# Side-chain replacements in a minibinder against a flavodoxin-like domain-containing protein

Target, a flavodoxin-like domain-containing protein: MEKSFNICIVYDTKRGSTTHLANWVKEGFKESKTDLFVDVKRVHEVKKFDYDLFIVGSPIYWEKPLKTVVEFLLNNQDKLREKKVALFIVCMAQLFGKHTQKYIQRRYLKPLEEKTSGYIVKTGVFKGWLKKPDYNEKERVINWVKEIIFSLETN

Starting minibinder: DPNSPDARERRAFQQLVYRLAREMLDRAGAPESAKRRLTRHDEQYQRTLGSPPFLDVLMEILAAQ

In silico complex, binder last:
């Protein structure tokens, strides 16, 4: 193996659910290929930008992504400009499926997209948890990772 | 401005989510006290537009089941 594909999962969280989703994203990549290197970091832990793909995640509070995640994207526009980026958000409105999708996309996700200088390869919307991790949501995360890998391979 | 297009859209969305959450609790047979908590939070949101999102209350109700 001469060349590995380096992935950085960047997130922040208030209640912990986004941390679990970030780790599920990592699991999805590790299960897919052995030549992937995957870091999981809070926004303040990112010191280097020598990665091939950034996956940036935020929960939604008060109708907005976390300010720290938005600031990460804005403050590092030059460093991200030539990078591939996937975005995800975690919100409870996702519980209602198609009934809320248009609003979630327009009001919650689009502000992150607008602040992202790199090449957005995929976006995802996941529900936060209720009492304990939701098996169906983990499956949705794993499938989302497979879609990202497919997207990267067809470019 | 409580009458701006933005404020109206956010109110409409909260009303939709409230209706969907109420229907879910009704189908689940949730206790009346849980349903009343949800209604109270929706009413507070409508008065102030500054209340915490009632989805946190919904999470607590669902976790209690």
């Amino acid at each position: 193996m001469e060349k590995s594909f380096n992935i950085c999962i960047v997130y922040d969280t208030k209640r912990g659910s986004t941390t679990h989703l970030a780790n599920w994203v990592k699991e999805g990549f590790k299960e897919s290929k052995t030549d992937l290197f995957v870091d999981v970091k809070r926004v303040h832990e990112v010191k280097k930008f020598d990665y091939d793909l950034f996956i940036v995640g935020s929960p939604i509070y008060w109708e907005k992504p976390l300010k720290t995640v938005v600031e990460f994207l804005l403050n590092n526009q030059d460093k991200l400009r030539e990078k591939k980026v996937a975005l995800f958000i975690v919100c409870m409105a996702q519980l209602f499926g198609k009934h809320t999708q248009k609003y979630i996309q327009r009001r919650y996700l689009k502000p992150l997209e607008e602040k992202t200088s790199g090449y957005i390869v995929k976006t995802g919307v996941f529900k936060g948890w209720l009492k304990k991790p939701d098996y169906n949501e983990k499956e949705r995360v794993i499938n989302w990772v497979k879609e990202i890998i497919f997207s990267l391979e067809t470019n | 401005d409580p009458n701006s297009p933005d404020a109206r859209e956010r109110r409409a969305f909260q009303q939709l989510v409230y209706r969907l959450a109420r229907e879910m609790l009704d189908r689940a047979g949730a206790p009346e006290s849980a349903k009343r908590r949800l209604t109270r939070h929706d009413e507070q949101y409508q008065r102030t537009l500054g209340s915490p999102p009632f989805l946190d209350v919904l999470m607590e109700i669902l976790a209690a089941q």

All structures and binding outcomes were computational, predicted from modelled interfaces rather than measured.

The target site comprised a largely hydrophobic helical surface (Met92, Ala93, Leu95, Phe96, His99, Thr100, Tyr103), a basic edge (Arg106, Arg107), and loops carrying Arg15, Tyr61 through Glu63, and Trp129 through Lys132. The 65-residue binder met it mainly through helices 1 and 3. Replacements were always in the binder, and each mutant was built on and compared with the best design so far. Residues numbered above 65 belong to the target.

## The helical face and flanking loops

The first mutant combined Glu9 to Lys and Leu20 to Ser in helix 1. Glu9 had formed salt bridges with target Arg106 and Arg107, while Leu20 lay against Phe96 and His99. The calculation strongly disfavored the pair. No reliable pose emerged, plausibly because lysine faced like charges and serine offered little hydrophobic surface.

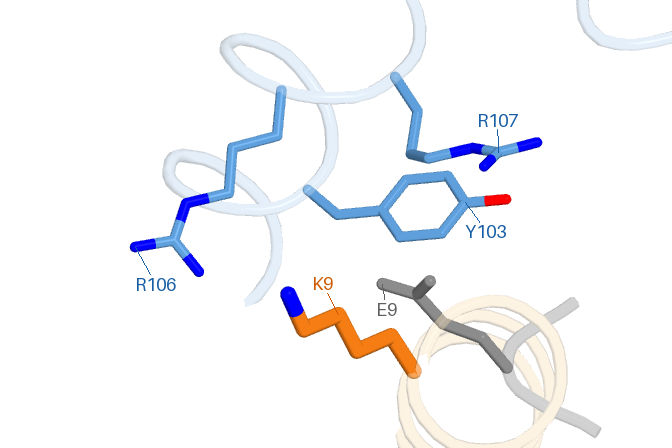
Glu9 to Lys, with the old side chain gray, the new one orange, and target Tyr103, Arg106 and Arg107 blue. Only one of the repeated predictions is pictured each time, with dashes for its possible hydrogen bonds; the discussion ignores those that don't recur across predictions.

Gln14 to Asn, Ala21 to Leu and Pro53 to Glu came next. Gln14 had hydrogen-bonded to target Glu63, Ala21 had grazed Phe96, and Pro53 had rested on target Trp62. This mutant ranked lower. Its placement was uncertain, but a shorter amide, added bulk or a charge beside tryptophan could each have interfered.

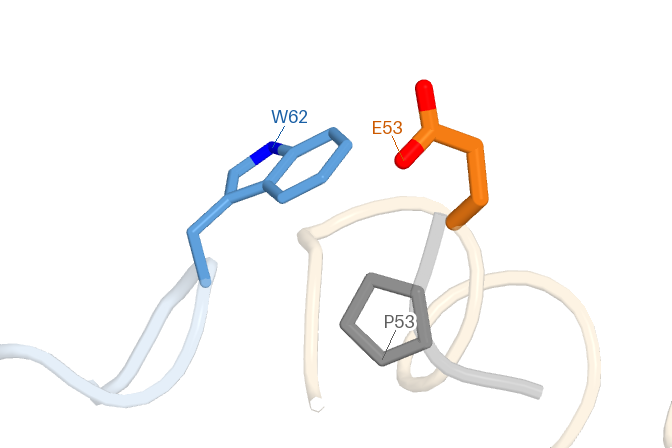
Pro53 to Glu beside target Trp62, with the mutant overlaid on the earlier pose.

Phe13 to His and Leu62 to Phe altered a helix 1 ring seated on target Ala93, Thr100 and Tyr103, and a helix 3 residue near Leu95. Binding was predicted to be weaker. No dependable geometry resulted; histidine may have been too polar for that seat.

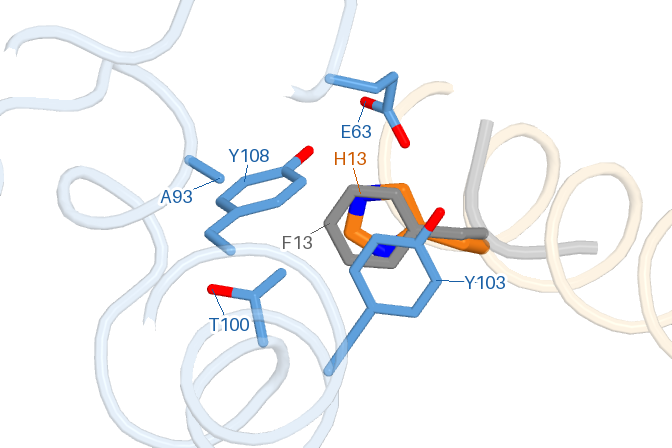
Phe13 to His among target Glu63, Ala93, Thr100, Tyr103 and Tyr108.

His41 to Ala, Leu55 to Tyr and Ala63 to Glu were made together. His41 had lacked a stable contact, Leu55 had touched target Met92 and Ala93, and Ala63 had made a backbone hydrogen bond to Lys131. The mutant ranked far higher and became the best design so far. Tyr55 kept leucine's partners, while binder Glu63 hydrogen-bonded to the backbone of Leu130, Lys131 and Lys132. A broader ring and a better-anchored tail may both have helped, though neither was tested alone.

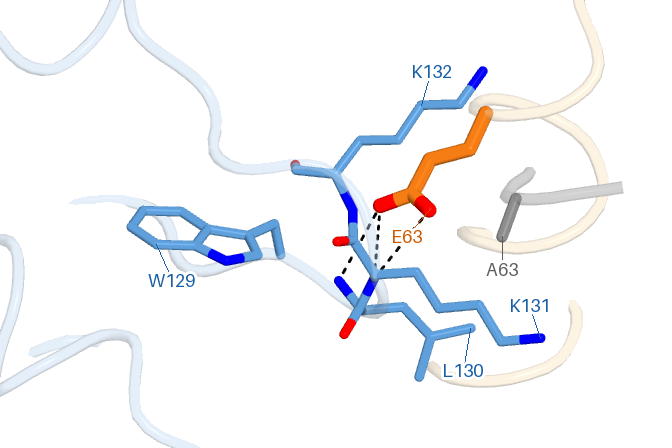
Ala63 to Glu beside target Trp129, Leu130, Lys131 and Lys132.

Leu16 to Glu, Leu20 to Gly and Tyr55 to Phe followed. Leu16 had brushed target His99, Leu20 had covered Phe96 and His99, and Tyr55 had met Met92 and Ala93. The result was a much poorer predicted binder. In a shifted pose, Glu16 bonded to the backbone of Lys98 and His99, Phe55 added Phe96, and Gly20 scarcely reached the target. Glycine's lost packing and low helix propensity were plausible causes, as was the missing tyrosine hydroxyl.

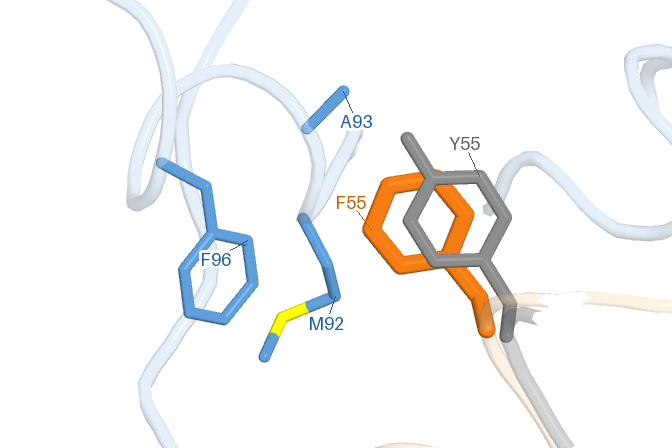
Tyr55 to Phe near target Met92, Ala93 and Phe96, with the old binder overlaid on the new pose.

Phe13 to Ile and Leu58 to Trp changed the ring against target Ala93, Thr100 and Tyr103 and a residue at the fringe of Leu95 and Phe96. This mutant ranked far lower. It could not be placed reliably; branched isoleucine may have fitted poorly, or tryptophan may have crowded the interface.

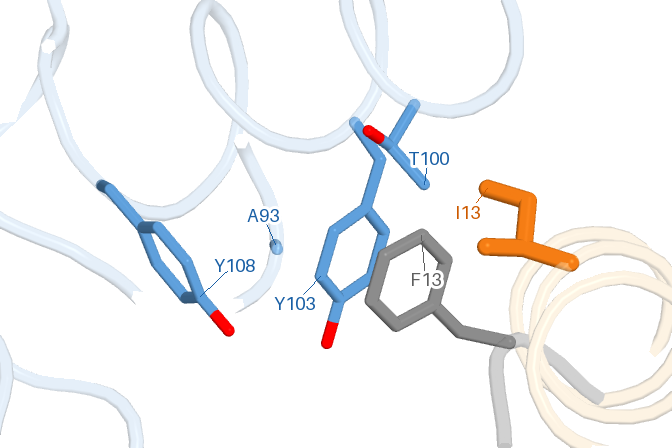
Phe13 to Ile among target Ala93, Thr100, Tyr103 and Tyr108.

Helix 1 then received Asp6 to Pro, Arg10 to Lys, Phe13 to Tyr and Met24 to Gln. Asp6 had paired with Arg107, Arg10 had touched target Glu63 and Arg107, Phe13 had occupied its usual seat, and Met24 had covered Leu95 and Phe96. The calculation disfavored the combination. Tyr13 kept Thr100 and Tyr103 but lost Ala93, and the other new residues made only glancing contacts, suggesting several accumulated losses.

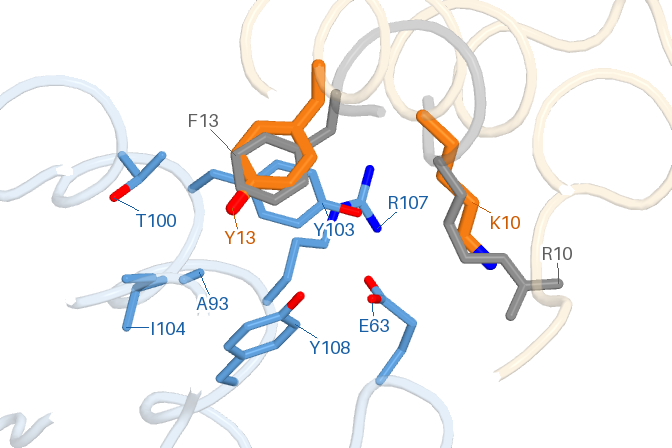
Phe13 to Tyr and Arg10 to Lys near target Glu63, Ala93, Thr100, Tyr103 and Arg107.

Phe13 to Val, Tyr45 to Asn and Leu58 to Val involved the same ring, a helix 2 hydrogen bond to target Glu63, and light contact with Leu95 and Phe96. Much weaker binding was predicted. Val13 reached only Tyr103, Asn45 had no steady partner, and binder Met24 lost its packing. The shorter side chains probably could not span the gap.

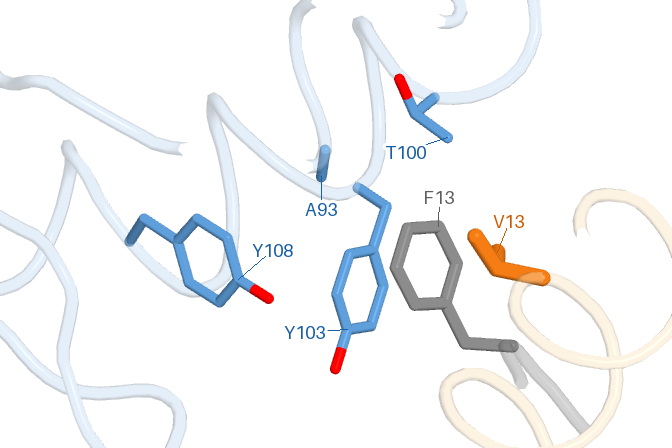
Phe13 to Val among target Ala93, Thr100, Tyr103 and Tyr108.

## The rim around target Trp62

Leu16 to Lys and Ser51 to Ala replaced residues that had skimmed target His99 and leaned on target Trp62, respectively. The ranking was essentially unchanged, and the mutant was not kept. Lys16 gained packing and a hydrogen bond to the His99 backbone without evident net benefit. Ala51 still met target Trp62, suggesting that the serine hydroxyl was dispensable.

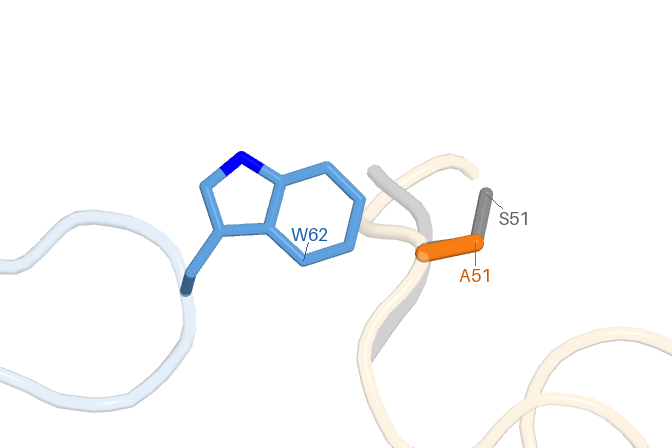
Ser51 to Ala beside target Trp62.

Ala34 to Leu and Pro52 to Phe changed a helix 2 residue without a regular partner and a helix 3 residue just reaching target Trp62. The mutant was predicted to bind more tightly, and both replacements were carried forward. Neither new side chain touched the target consistently, so the contacts did not explain the gain.

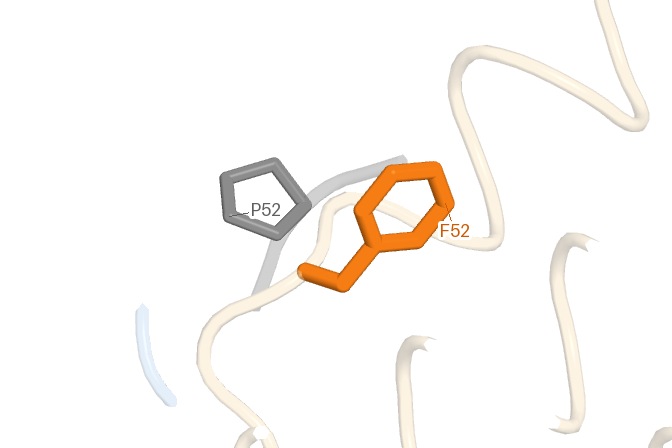
Pro52 to Phe, with the old binder overlaid on the new pose and no target residue close enough to draw.

## The target's Leu130 loop and helical face

The next mutant carried Glu9 to Gln, Phe13 to Asp, Val17 to Tyr and Glu63 to Trp. The helix 1 residues had engaged the target's arginine pair, Tyr103 patch and Phe96, respectively, while binder Glu63 held the Leu130 loop backbone. The mutant was strongly disfavored by the calculation. No trustworthy pose was found; lost salt bridges and a charge on a hydrophobic patch were among the likely costs.

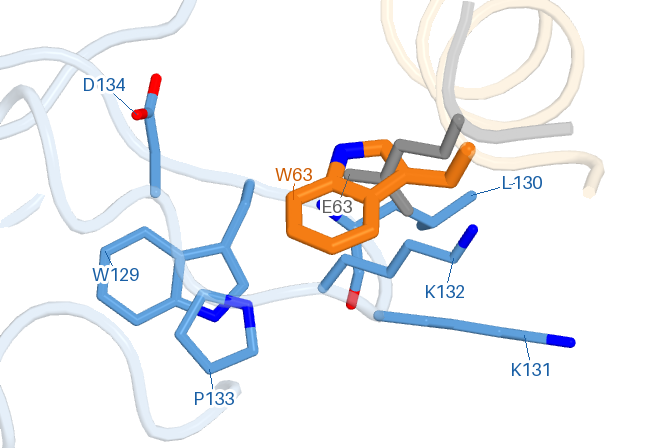
Binder Glu63 to Trp near target Trp129 through Asp134, with the mutant overlaid on the earlier pose.

Tyr55 to Arg and Glu63 to Val replaced the ring on target Met92 and Ala93 and the carboxylate on the Leu130 loop. The pair ranked far lower. Arg55 instead formed a salt bridge with target Glu63 and a hydrogen bond with Tyr108, while Val63 touched Leu130 and Lys131 without hydrogen bonds. Binder Val17 also left Phe96. The new polar contacts apparently did not repay these losses.

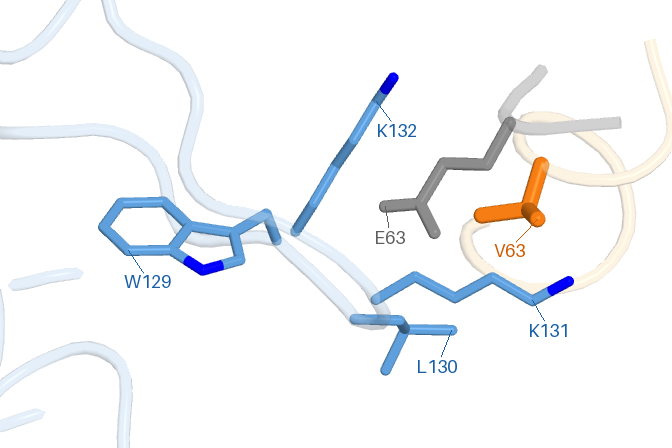
Binder Glu63 to Val beside target Trp129 through Lys132.

Asp42 to Thr, Gly50 to Asp, Asp56 to Phe and Met59 to Ala were combined. Asp42 had lacked a steady partner, Gly50 had grazed target Trp62, Asp56 had formed a salt bridge with target Arg15, and Met59 had touched Met92 and Leu130. The calculation favored this mutant, which became the best design so far. Asp50 lay against target Trp62 and Phe56 against Leu130, while Ala59 made little contact and Thr42 none that persisted. Phe56 may have taken over packing from methionine, although its contribution was not isolated.

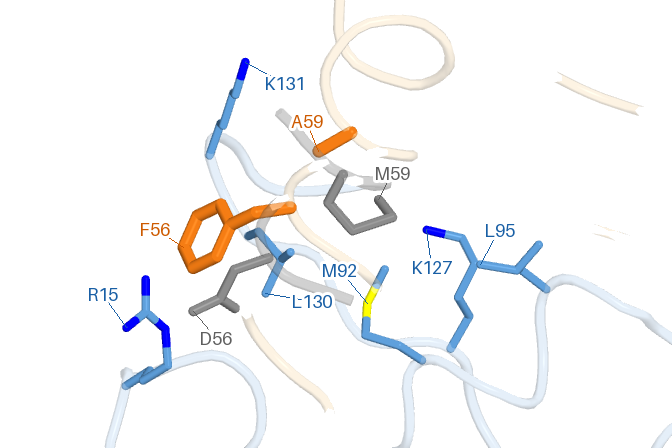
Met59 to Ala and Asp56 to Phe near target Arg15, Met92, Leu95, Leu130 and Lys131.

## The hydrophobic center and its polar edges

Phe13 to Met and Tyr45 to Arg exchanged rings that had contacted target Thr100 and Tyr103, and target Glu63, respectively. Predicted binding was much weaker. Met13 retained only Tyr103, and Arg45 found no lasting partner despite its complementary charge. Flexible chains seemed to be poor substitutes for these rings.

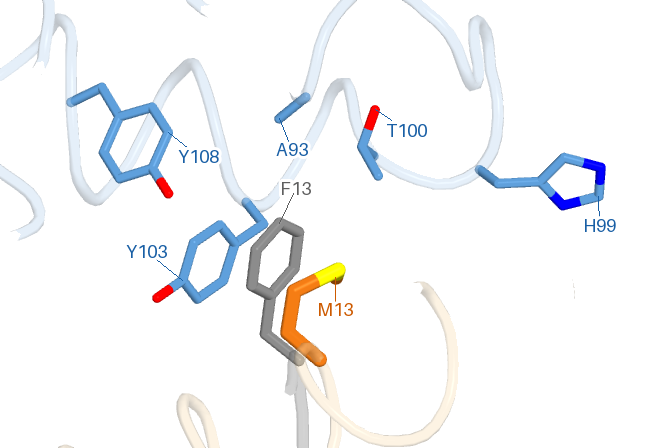
Phe13 to Met among target Ala93, His99, Thr100, Tyr103 and Tyr108.

Tyr55 to Leu and Phe56 to Gln were tested in helix 3, where Tyr55 by then spanned target Met92, Ala93, Leu95 and Phe96, and Phe56 met Leu130. The mutant was a far poorer predicted binder. Gln56 still touched Leu130, but Leu55 reached only Met92, pointing to reduced hydrophobic coverage as a likely cause.

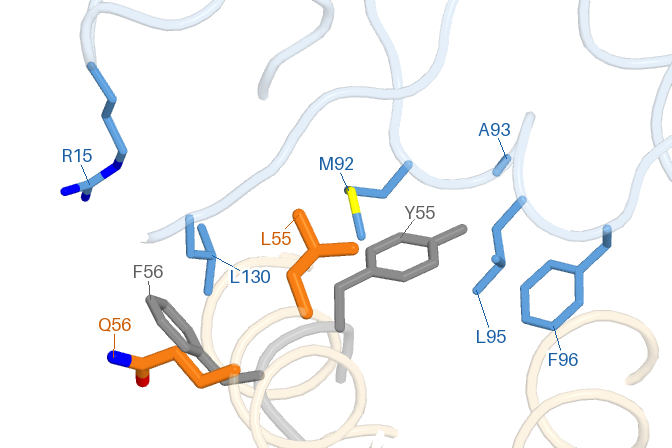
Tyr55 to Leu and Phe56 to Gln near target Arg15, Met92, Ala93, Leu95, Phe96 and Leu130.

Asp6 to Leu, Phe54 to Val and Glu63 to His involved a salt bridge to target Arg107, packing against Phe96, and hydrogen bonds to the Leu130 loop. The mutant ranked about level and was not retained. Leu6 still touched Arg107, whereas Val54 and His63 disengaged. Binder Glu9 regained its Arg107 salt bridge and Phe52 reached Met92, perhaps compensating.

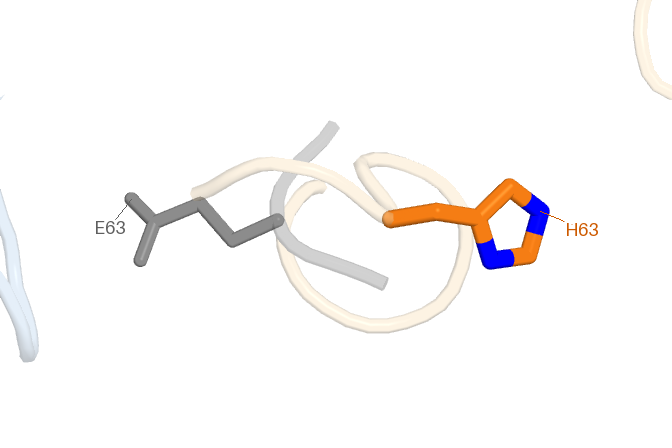
Binder Glu63 to His, with the old binder overlaid on the new pose and no target residue near enough to draw.

Val17 to Ile and Tyr55 to Glu changed residues that both touched target Phe96, with Tyr55 also covering Met92, Ala93 and Leu95. The calculation heavily disfavored them. The pose moved, and Ile17 met Ala93 and Phe96 while Glu55 hardly engaged the target. A carboxylate was probably ill suited to that nonpolar patch.

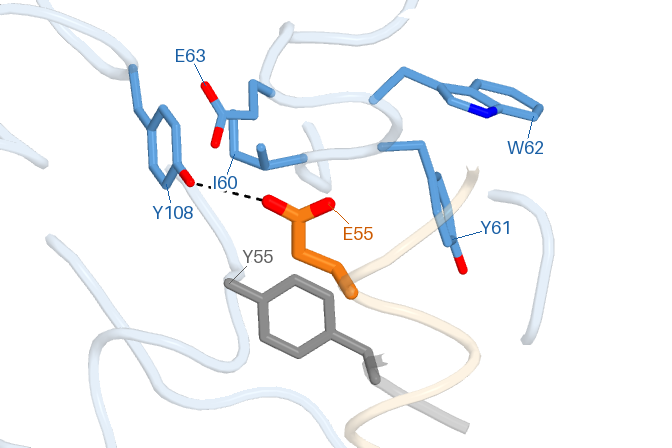
Tyr55 to Glu near target Ile60 through Glu63 and Tyr108, with the old binder overlaid on the new pose.

Asp6 to Leu was also paired with Asp50 to Ser, replacing the salt-bridge partner of target Arg107 and the loop residue against target Trp62. This mutant ranked lower. Leu6 stayed on Arg107, Ser50 only brushed target Trp62, and binder Tyr55 lost Leu95. Since Leu6 had been tolerated in another combination, Ser50 was the likelier cause, though this remained unproven.

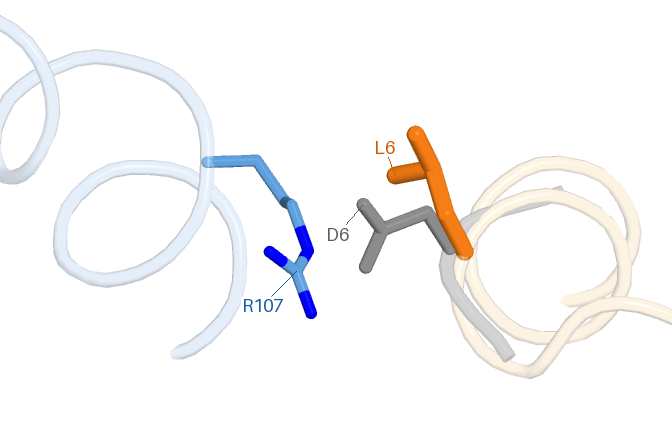
Asp6 to Leu beside target Arg107.

## The whole interface

The best design overall arose in the thirteenth mutant and ranked far above the start, with a confidently predicted interface. It carried Ala34 to Leu, His41 to Ala, Asp42 to Thr, Gly50 to Asp, Pro52 to Phe, Leu55 to Tyr, Asp56 to Phe, Met59 to Ala and Ala63 to Glu.

Final sequence: DPNSPDARERRAFQQLVYRLAREMLDRAGAPESLKRRLTRATEQYQRTLDSFPFYFVLAEILEAQ

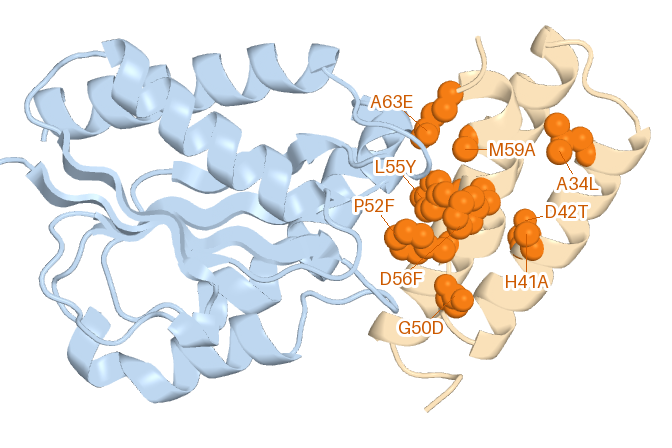
The final complex, with the target pale blue, the binder pale orange, and side chains differing from the start as orange spheres.

The predictions favored an aromatic center: binder Phe13 against target Thr100 and Tyr103, and binder Tyr55 across Met92, Ala93, Leu95 and Phe96. Every mutant replacing either ranked lower, although all carried other replacements too. Nonpolar binder Val17, Leu20, Met24 and Leu58 surrounded target Phe96.

Around that center, the favored binder set acidic Asp6 and Glu9 against target Arg107 and Arg106, Tyr45 against target Glu63, and Asp50 against target Trp62. Its Phe52 and Phe56 covered Leu130, with Phe52 also reaching target Arg15 and Tyr61. Binder Glu63 hydrogen-bonded to the Leu130 loop backbone, although it could be replaced together with Asp6 and Phe54 at little predicted cost.

The calculations argued against combinations that shrank or charged the central hydrophobic residues, or put a positive charge at binder position 9. They favored preserving nonpolar coverage of the target's helical face over trading it for new polar contacts.